# Fitting a nanobody to a tRNA pseudouridine synthase

An isoleucine at the end of a helix is the hub of this site on a Flavobacteriaceae tRNA pseudouridine synthase, offering a nonpolar side chain to pack against and a backbone to hydrogen-bond with. The binder is a nanobody. All structures and changes in binding here are predicted, not measured.

Target, possibly a single domain: MACPEEVDLNHRLKTNKLRYFIELSYNGKNYHGWQIQPNAISIQEVLEQVLTTLLRTRIGVVGAGRTDAGVHATQIFAHFDSENSLDEKEFVYKLNSILPKTIVVANVSSV

Starting binder: DVQLQASGGGSVQAGGSLRLSCVASQNIGDFWLLGWYRQVPGSQRERVALIIRDVITVAGSVEGRFTISRDNAKNSIYLQMNNLKPEDSAVYYCRAVTEISYWGQGTQVTVSS

In silico complex, binder last:
């Protein structure tokens, strides 16, 4: 069972950041998988660079799952934390305006 | 294959300025990411300044002192470094990215106190 103090600590740890899930698809032919690799850019690095640029602070991204949607197409779910609340529809638009043409974000949603 | 030629490094006293240049072997308008990184021996390369599409981002440690720019006609990107500090001493590498990440050979910057 959780103590009152443990519950209070969890609330304090959560007050500074908001978690968002992001759903995206990409053409696997054009990228070297999800993980960062020495000679090719990964989807993770692309997404982290774009998020860091838009949110003006270092953003790490964690993969949460993937599905193969067809030849050379992959759908990925990932999450990141933001210090500020986001207008989810507007943020999807901003992401797609800066991402490479081979990557499309379909959705950003709060947890 | 893309070749990147970095130049403009050198030795300078603290407070001085340097301008780094990086010339690409093909049209830089084709790259999604262009930028500069730096590395001190024994450490990982760190981001200094990037252009992602048309959006510029600069590391906090050099904000207000370093400016990244590009000249598409010359296939070049630049890093203007002002008010240099000893902690800016490093090898500076230019980078250009499509699906493949290309790196220049690096140019040494040494700032003496």
């Amino acid at each position: 069972m959780a103590c009152p103090e443990e519950v209070d600590l969890n609330h304090r740890l959560k007050t500074n950041k908001l978690r968002y899930f992001i759903e995206l698809s990409y053409n696997g032919k054009n990228y070297h998988g999800w993980q960062i690799q020495p000679n090719a850019i990964s989807i993770q690095e692309v997404l982290e660079q774009v998020l860091t640029t838009l949110l003006r602070t270092r953003i790490g991204v964690v993969g949460a799952g993937r599905t193969d949607a067809g030849v050379h197409a992959t759908q990925i779910f990932a999450h990141f934390d933001s210090e500020n609340s986001l207008d989810e529809k507007e943020f999807v638009y901003k992401l797609n305006s800066i991402l490479p043409k081979t990557i499309v974000v379909a959705n950003v949603s709060s947890v | 294959d893309v070749q990147l030629q970095a130049s403009g490094g050198g030795s300078v006293q603290a407070g001085g300025s340097l301008r780094l240049s990086c010339v690409a072997s093909q049209n830089i308008g084709d790259f999604w990411l262009l930028g500069w990184y730096r590395q001190v021996p024994g450490s990982q390369r760190e981001r200094v300044a990037l252009i992602i599409r048309d959006v510029i981002t600069v590391a906090g440690s050099v904000e207000g002192r370093f400016t990244i720019s590009r000249d598409n006609a010359k296939n070049s990107i630049y890093l203007q470094m002002n008010n240099l500090k000893p902690e800016d001493s490093a090898v500076y590498y230019c980078r250009a990215v499509t699906e493949i990440s290309y790196w220049g050979q690096g140019t040494q910057v040494t700032v003496s106190s």

Numbering runs sequentially along each chain, following no antibody scheme. The hub is target Ile98; residues not labelled as the target's belong to the binder. Each mutant is built on and compared with the parent, the best design so far.

## Mutant 1

The mutations are p.Trp32Leu, p.Arg53Met, p.Glu99Leu and p.Ser101Tyr. In CDR1, Trp32 lies against target Val46, Val50 and Pro100; both it and CDR2's Arg53 hydrogen-bond to the backbone of target Ile98. In CDR3, Glu99 meets target Asn30 and Ile41, and Ser101 grazes target Asn39.

Predicted affinity decreases sharply relative to the parent. No reliable pose emerges, but neither leucine nor methionine can donate side-chain hydrogen bonds, a plausible cost.

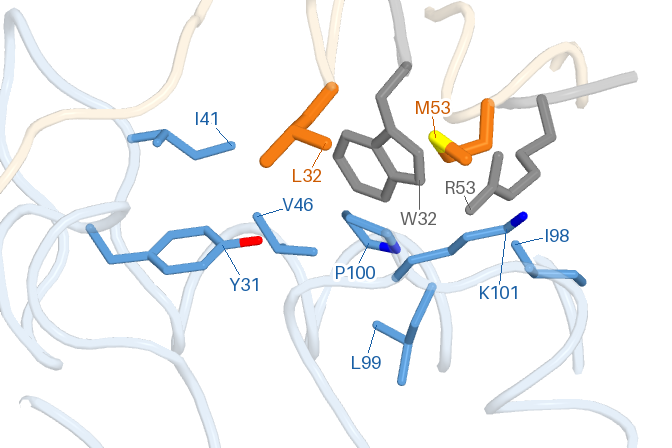
Mutations p.Trp32Leu and p.Arg53Met, with old side chains gray, new ones orange, and target residues, including Val46 and Ile98, blue. These views use one predicted model apiece and draw its polar contacts as dashes; some don't hold up in repeat predictions, and the text doesn't count them.

## Mutant 2

Here p.Thr57Val, p.Thr98Ser, p.Ile100Arg and p.Ser101Glu alter light contacts: Thr57 with target Thr53, Thr98 with target Ile41, and the other two with target Asn39.

What they do, basically, is greatly reduce predicted binding. Such faint contacts do not explain the loss.

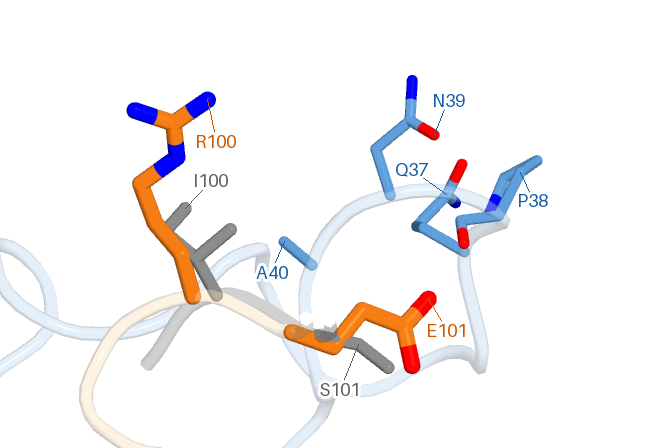
Mutations p.Ser101Glu and p.Ile100Arg, overlaid on the parent's pose near target Asn39 and Ala40.

## Mutant 3

In p.Leu50Met and p.Thr98Ser, the old residues skim target Gln49 and Ile41, respectively.

The predicted consequence is much weaker binding. Both mutants carrying p.Thr98Ser fare badly, so threonine's branch might support CDR3, although that mutation is never tested alone.

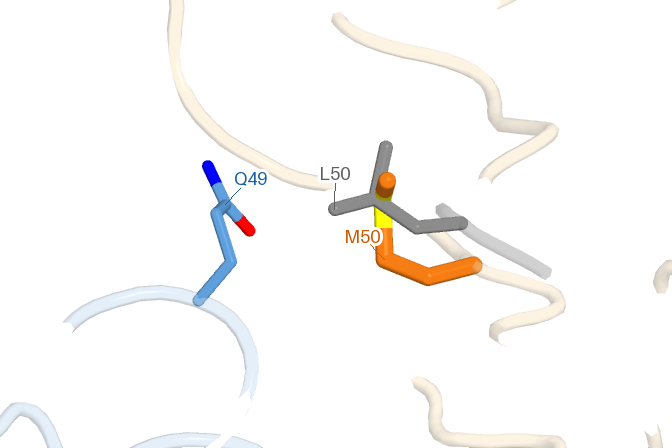
Mutation p.Leu50Met beside target Gln49.

## Mutant 4

The pair p.Leu33Asn and p.Ile52Gln introduces amides. Leu33 brushes target Gln49, while Ile52 rests against target Gln49 and Ile98.

As far as modelled binding goes, the pair is detrimental. The pose is uncertain, but polar glutamine probably covers target Ile98 less well.

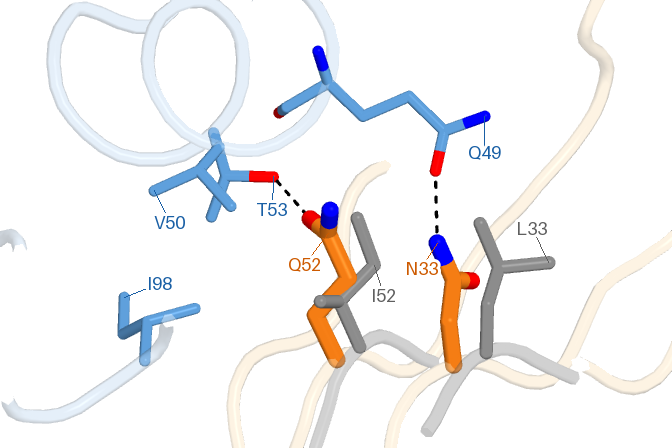
Mutations p.Ile52Gln and p.Leu33Asn near target Gln49 and Ile98.

## Mutant 5

Next come p.Leu33Met and p.Glu99Pro. Leu33 grazes target Gln49; Glu99 leans on target Asn30 and pairs backbone to backbone with target Ile41.

If you make these mutations, predicted binding goes up, and this becomes the parent. Met33 brushes target Ile41, while Pro99 keeps the backbone bond and packs against target Tyr31. Proline may also stiffen CDR3, though either mutation could be responsible.

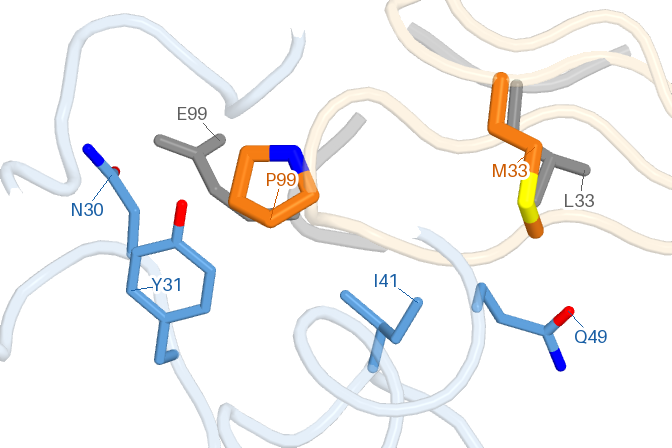
Mutations p.Glu99Pro and p.Leu33Met with target Asn30, Tyr31, Ile41 and Gln49.

## Mutant 6

This mutant combines p.Leu50Pro, p.Arg53Ser, p.Val97Ile and p.Ile100Glu. Arg53 bonds to the backbone of target Ser97, Ile98 and Leu99, Val97 sits against target Ile41, and the others make marginal contact.

Computed affinity falls far below the parent's. Serine is probably too short to replace arginine's bonds, and proline may distort its strand.

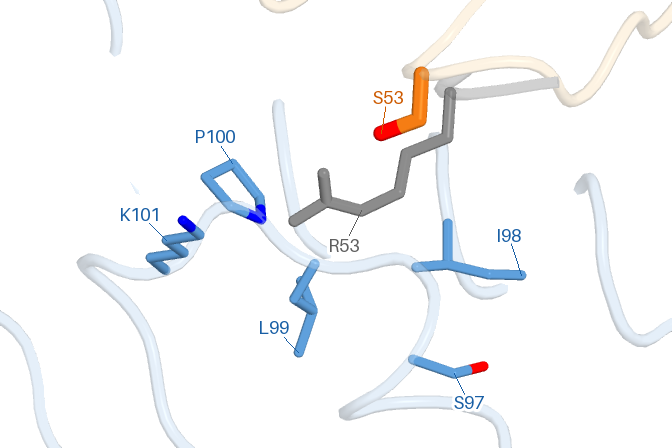
Mutation p.Arg53Ser facing target Ser97, Ile98 and Leu99.

## Mutant 7

Both p.Val97Leu and p.Ile100Tyr enlarge CDR3 residues. Val97 presses on target Ile41; Ile100 just reaches target Asn39.

Their effect is a steep reduction in predicted binding. Crowding is possible, but there is no dependable pose to show it.

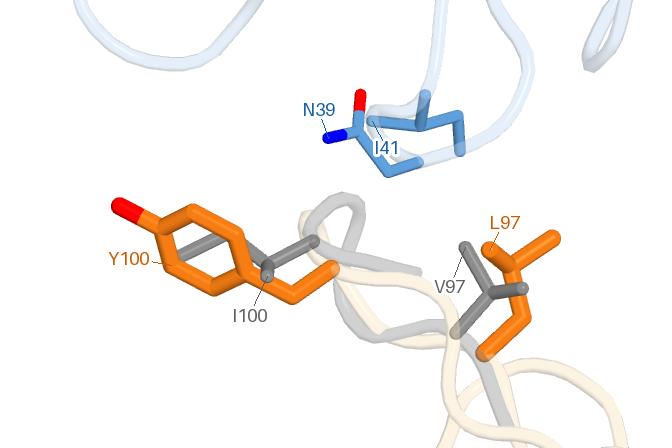
Mutations p.Ile100Tyr and p.Val97Leu beside target Asn39 and Ile41.

## Mutant 8

The set is p.Met33Trp, p.Arg53Tyr, p.Thr57Trp and p.Arg95Lys. Met33 skims target Ile41, Arg53 holds the target backbone, Thr57 contacts target Thr53, and Arg95 forms a salt bridge with target Glu45.

The expected consequence is greatly weakened binding. Three new aromatics may be too bulky, and lysine keeps arginine's charge without its geometry.

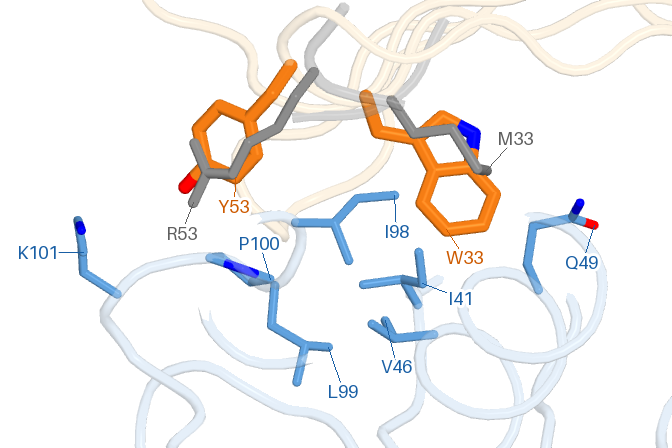
Mutations p.Arg53Tyr and p.Met33Trp near target Ile41, Gln49 and Ile98.

## Mutant 9

With p.Trp32Phe and p.Arg53Ile, both residues that hydrogen-bond to target Ile98 change. Trp32 also nestles among target Val46, Val50, Leu99 and Pro100.

For predicted binding, this is highly detrimental. Both replacements lack side-chain donors, suggesting that nonpolar bulk alone is insufficient here.

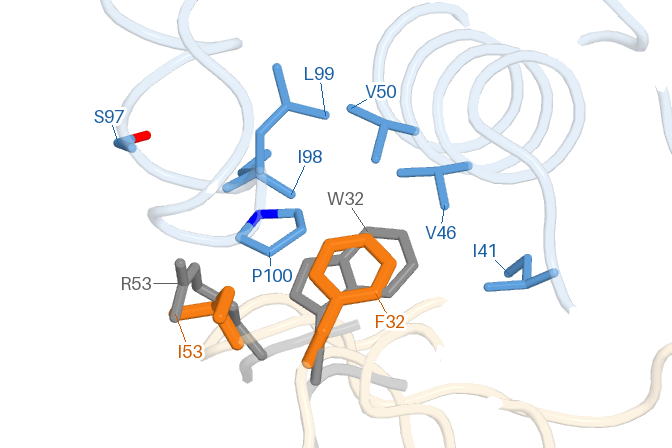
Mutations p.Trp32Phe and p.Arg53Ile among target Val46, Val50 and Ile98.

## Mutant 10

This one carries p.Leu50Ile, p.Ile52Val, p.Arg95Trp and p.Ser101Met. Leu50 grazes target Gln49, Ile52 covers target Gln49 and Ile98, Arg95 pairs with target Glu45, and Ser101 skims the target's Asn39–Ile41 loop.

Make these mutations, and modelled binding goes down steeply. Removing the salt bridge and trimming Ile52 could both contribute.

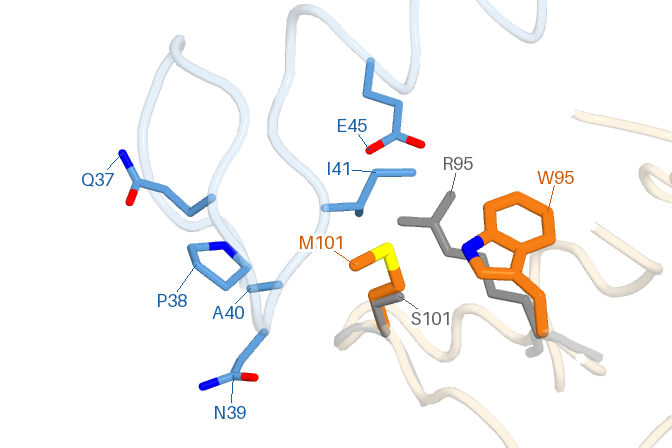
Mutations p.Ser101Met and p.Arg95Trp, overlaid on the parent's pose near target Asn39, Ile41 and Glu45.

## Mutant 11

Now p.Arg53Gln, p.Arg95Lys, p.Pro99Trp and p.Ser101Trp come together. The arginines engage the target's backbone and its Glu45, respectively; Pro99 meets target Tyr31 and Ile41, and Ser101 lightly contacts the target's Asn39–Ile41 loop.

Predicted affinity decreases greatly against the parent. Weaker polar contacts or an overfilled CDR3 are possible causes.

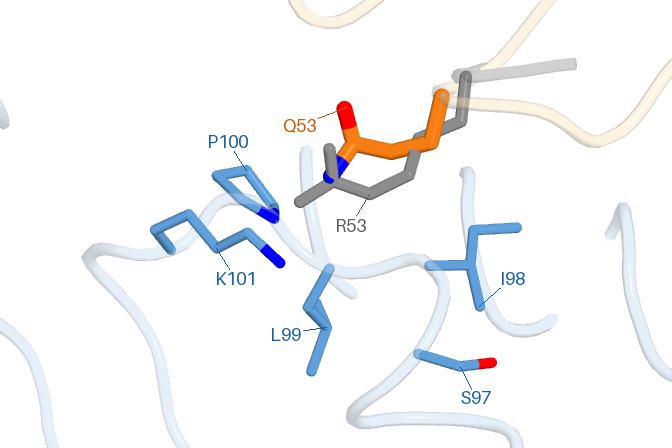
Mutation p.Arg53Gln opposite target Ser97, Ile98 and Leu99.

## Mutant 12

Side chains grow in p.Val55Ile, p.Val97Leu, p.Ile100Phe and p.Ser101His. Val55 rests on target Thr53 and Ile98, Val97 on target Ile41, and the other two hover by target Asn39.

In essence, these mutations cut computed binding severely. As in mutant 7, Leu97 accompanies an aromatic at position 100, so either may fit poorly.

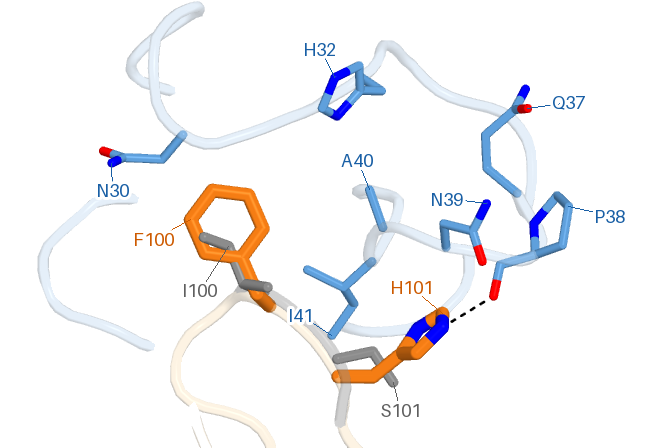
Mutations p.Ser101His and p.Ile100Phe near target Asn39, Ala40 and Ile41.

## Mutant 13

In p.Ile100Leu and p.Ser101Lys, both old residues graze target Asn39, with Ser101 also brushing target Ala40 and Ile41.

The predicted consequence is strengthened binding, making this the parent. Leu100 settles against target Asn39 and Ala40. Binder Lys101 forms a backbone hydrogen bond with target Asn39, lies along target Ala40 and Ile41, and takes over Arg95's salt bridge to target Glu45. Meanwhile Arg53 trades its bond to target Ile98 for one to target Asn96 and nears the target's own Lys101. Closer loop contact may outweigh that repulsion.

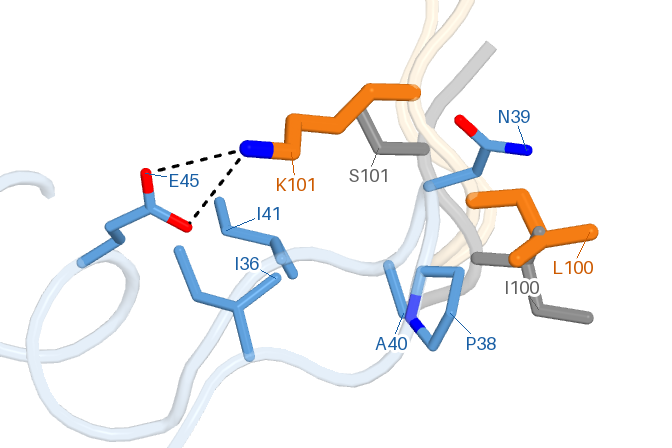
Mutations p.Ser101Lys and p.Ile100Leu with target Asn39, Ala40, Ile41 and Glu45.

## Mutant 14

The mutations are p.Leu50Phe, p.Arg53His, p.Val55Thr and p.Pro99Tyr. Leu50 skims target Gln49, Arg53 bonds to the backbone of target Asn96 and Leu99, Val55 contacts target Ile98, and Pro99 pairs with target Ile41's backbone.

Where predicted binding is concerned, the set is strongly detrimental. Histidine's shorter reach and threonine's polarity may both suit this patch poorly.

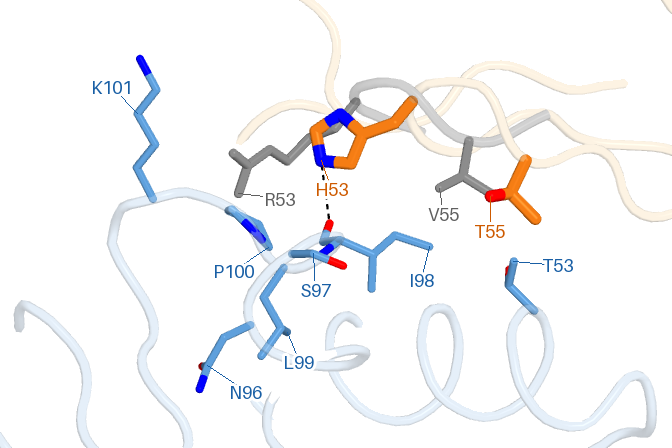
Mutations p.Arg53His and p.Val55Thr near target Thr53, Asn96 and Ile98.

## Mutant 15

Here p.Val55Lys and p.Thr57Asn join two reversions, p.Pro99Glu and p.Lys101Ser. Val55 touches target Ile98, Thr57 touches target Thr53, Pro99 bonds to target Ile41, and binder Lys101 engages the target's Asn39–Ile41 loop and Glu45.

If you make all four, expected binding goes up, and this becomes the parent. Lys55 stretches across target Thr53, Leu54 and Ile98, Asn57 hydrogen-bonds to target Thr53, and Glu99 to target Asn30. Arg53 regains its bonds to target Ser97 and Ile98 and escapes the nearby positive charge. Together these gains probably offset Ser101's much lighter contact.

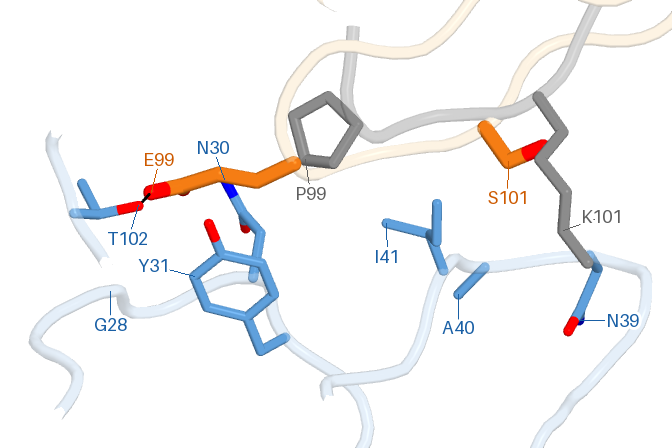
Mutations p.Pro99Glu and p.Lys101Ser beside target Asn30, Asn39 and Ile41.

## Mutant 16

The pair p.Arg53Gln and p.Asn57Ala changes CDR2. Arg53 bonds to the backbone of target Ser97, Ile98 and Leu99, and Asn57 bonds to target Thr53.

Relative to the parent, predicted affinity decreases. Gln53 and Ala57 still rest on target Ile98 and Thr53, but their hydrogen bonds vanish. A new bond from Arg47 to target Gln49 apparently cannot compensate.

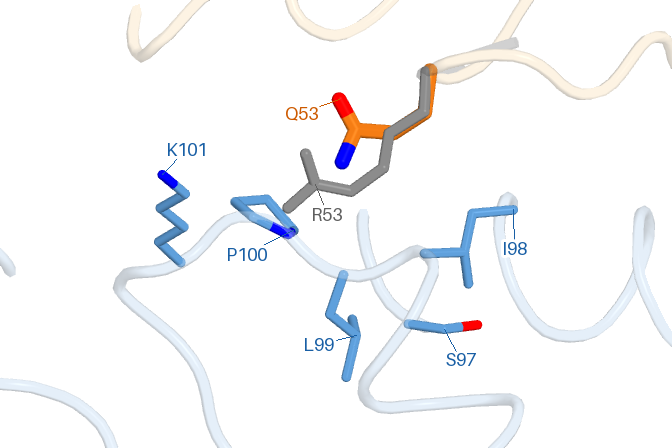
Mutation p.Arg53Gln alongside target Ser97, Ile98 and Leu99.

## What the target wants

The best design is mutant 15: DVQLQASGGGSVQAGGSLRLSCVASQNIGDFWMLGWYRQVPGSQRERVALIIRDKINVAGSVEGRFTISRDNAKNSIYLQMNNLKPEDSAVYYCRAVTELSYWGQGTQVTVSS

It retains p.Leu33Met, p.Val55Lys, p.Thr57Asn and p.Ile100Leu. Its predicted binding is far better than the starting binder's, with moderate confidence in the modelled interface.

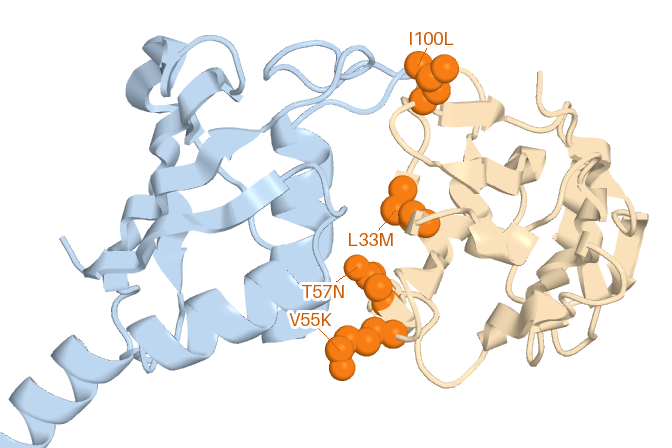
The final complex, with the target pale blue, the binder pale orange, and side chains differing from the start as orange spheres.

The predictions favor combining packing with hydrogen bonds around target Ile98: tryptophan at binder position 32, arginine at 53 to reach the target backbone, and nonpolar isoleucine at 52. Near target Thr53, they favor a long side chain at 55 and a hydrogen-bonding one at 57. In CDR3, they favor compact Val97 against target Ile41 and a positive partner for target Glu45. Arg95 fills that role in the best design, joined by a hydrogen bond from framework Tyr37. Binder positions 99 and 101 accept more than one solution.

The predictions disfavor replacing Trp32 or Arg53, adding aromatics to CDR3, and assuming that conservative swaps are safe. Since every mutant carries several mutations, these preferences are inferred from combinations.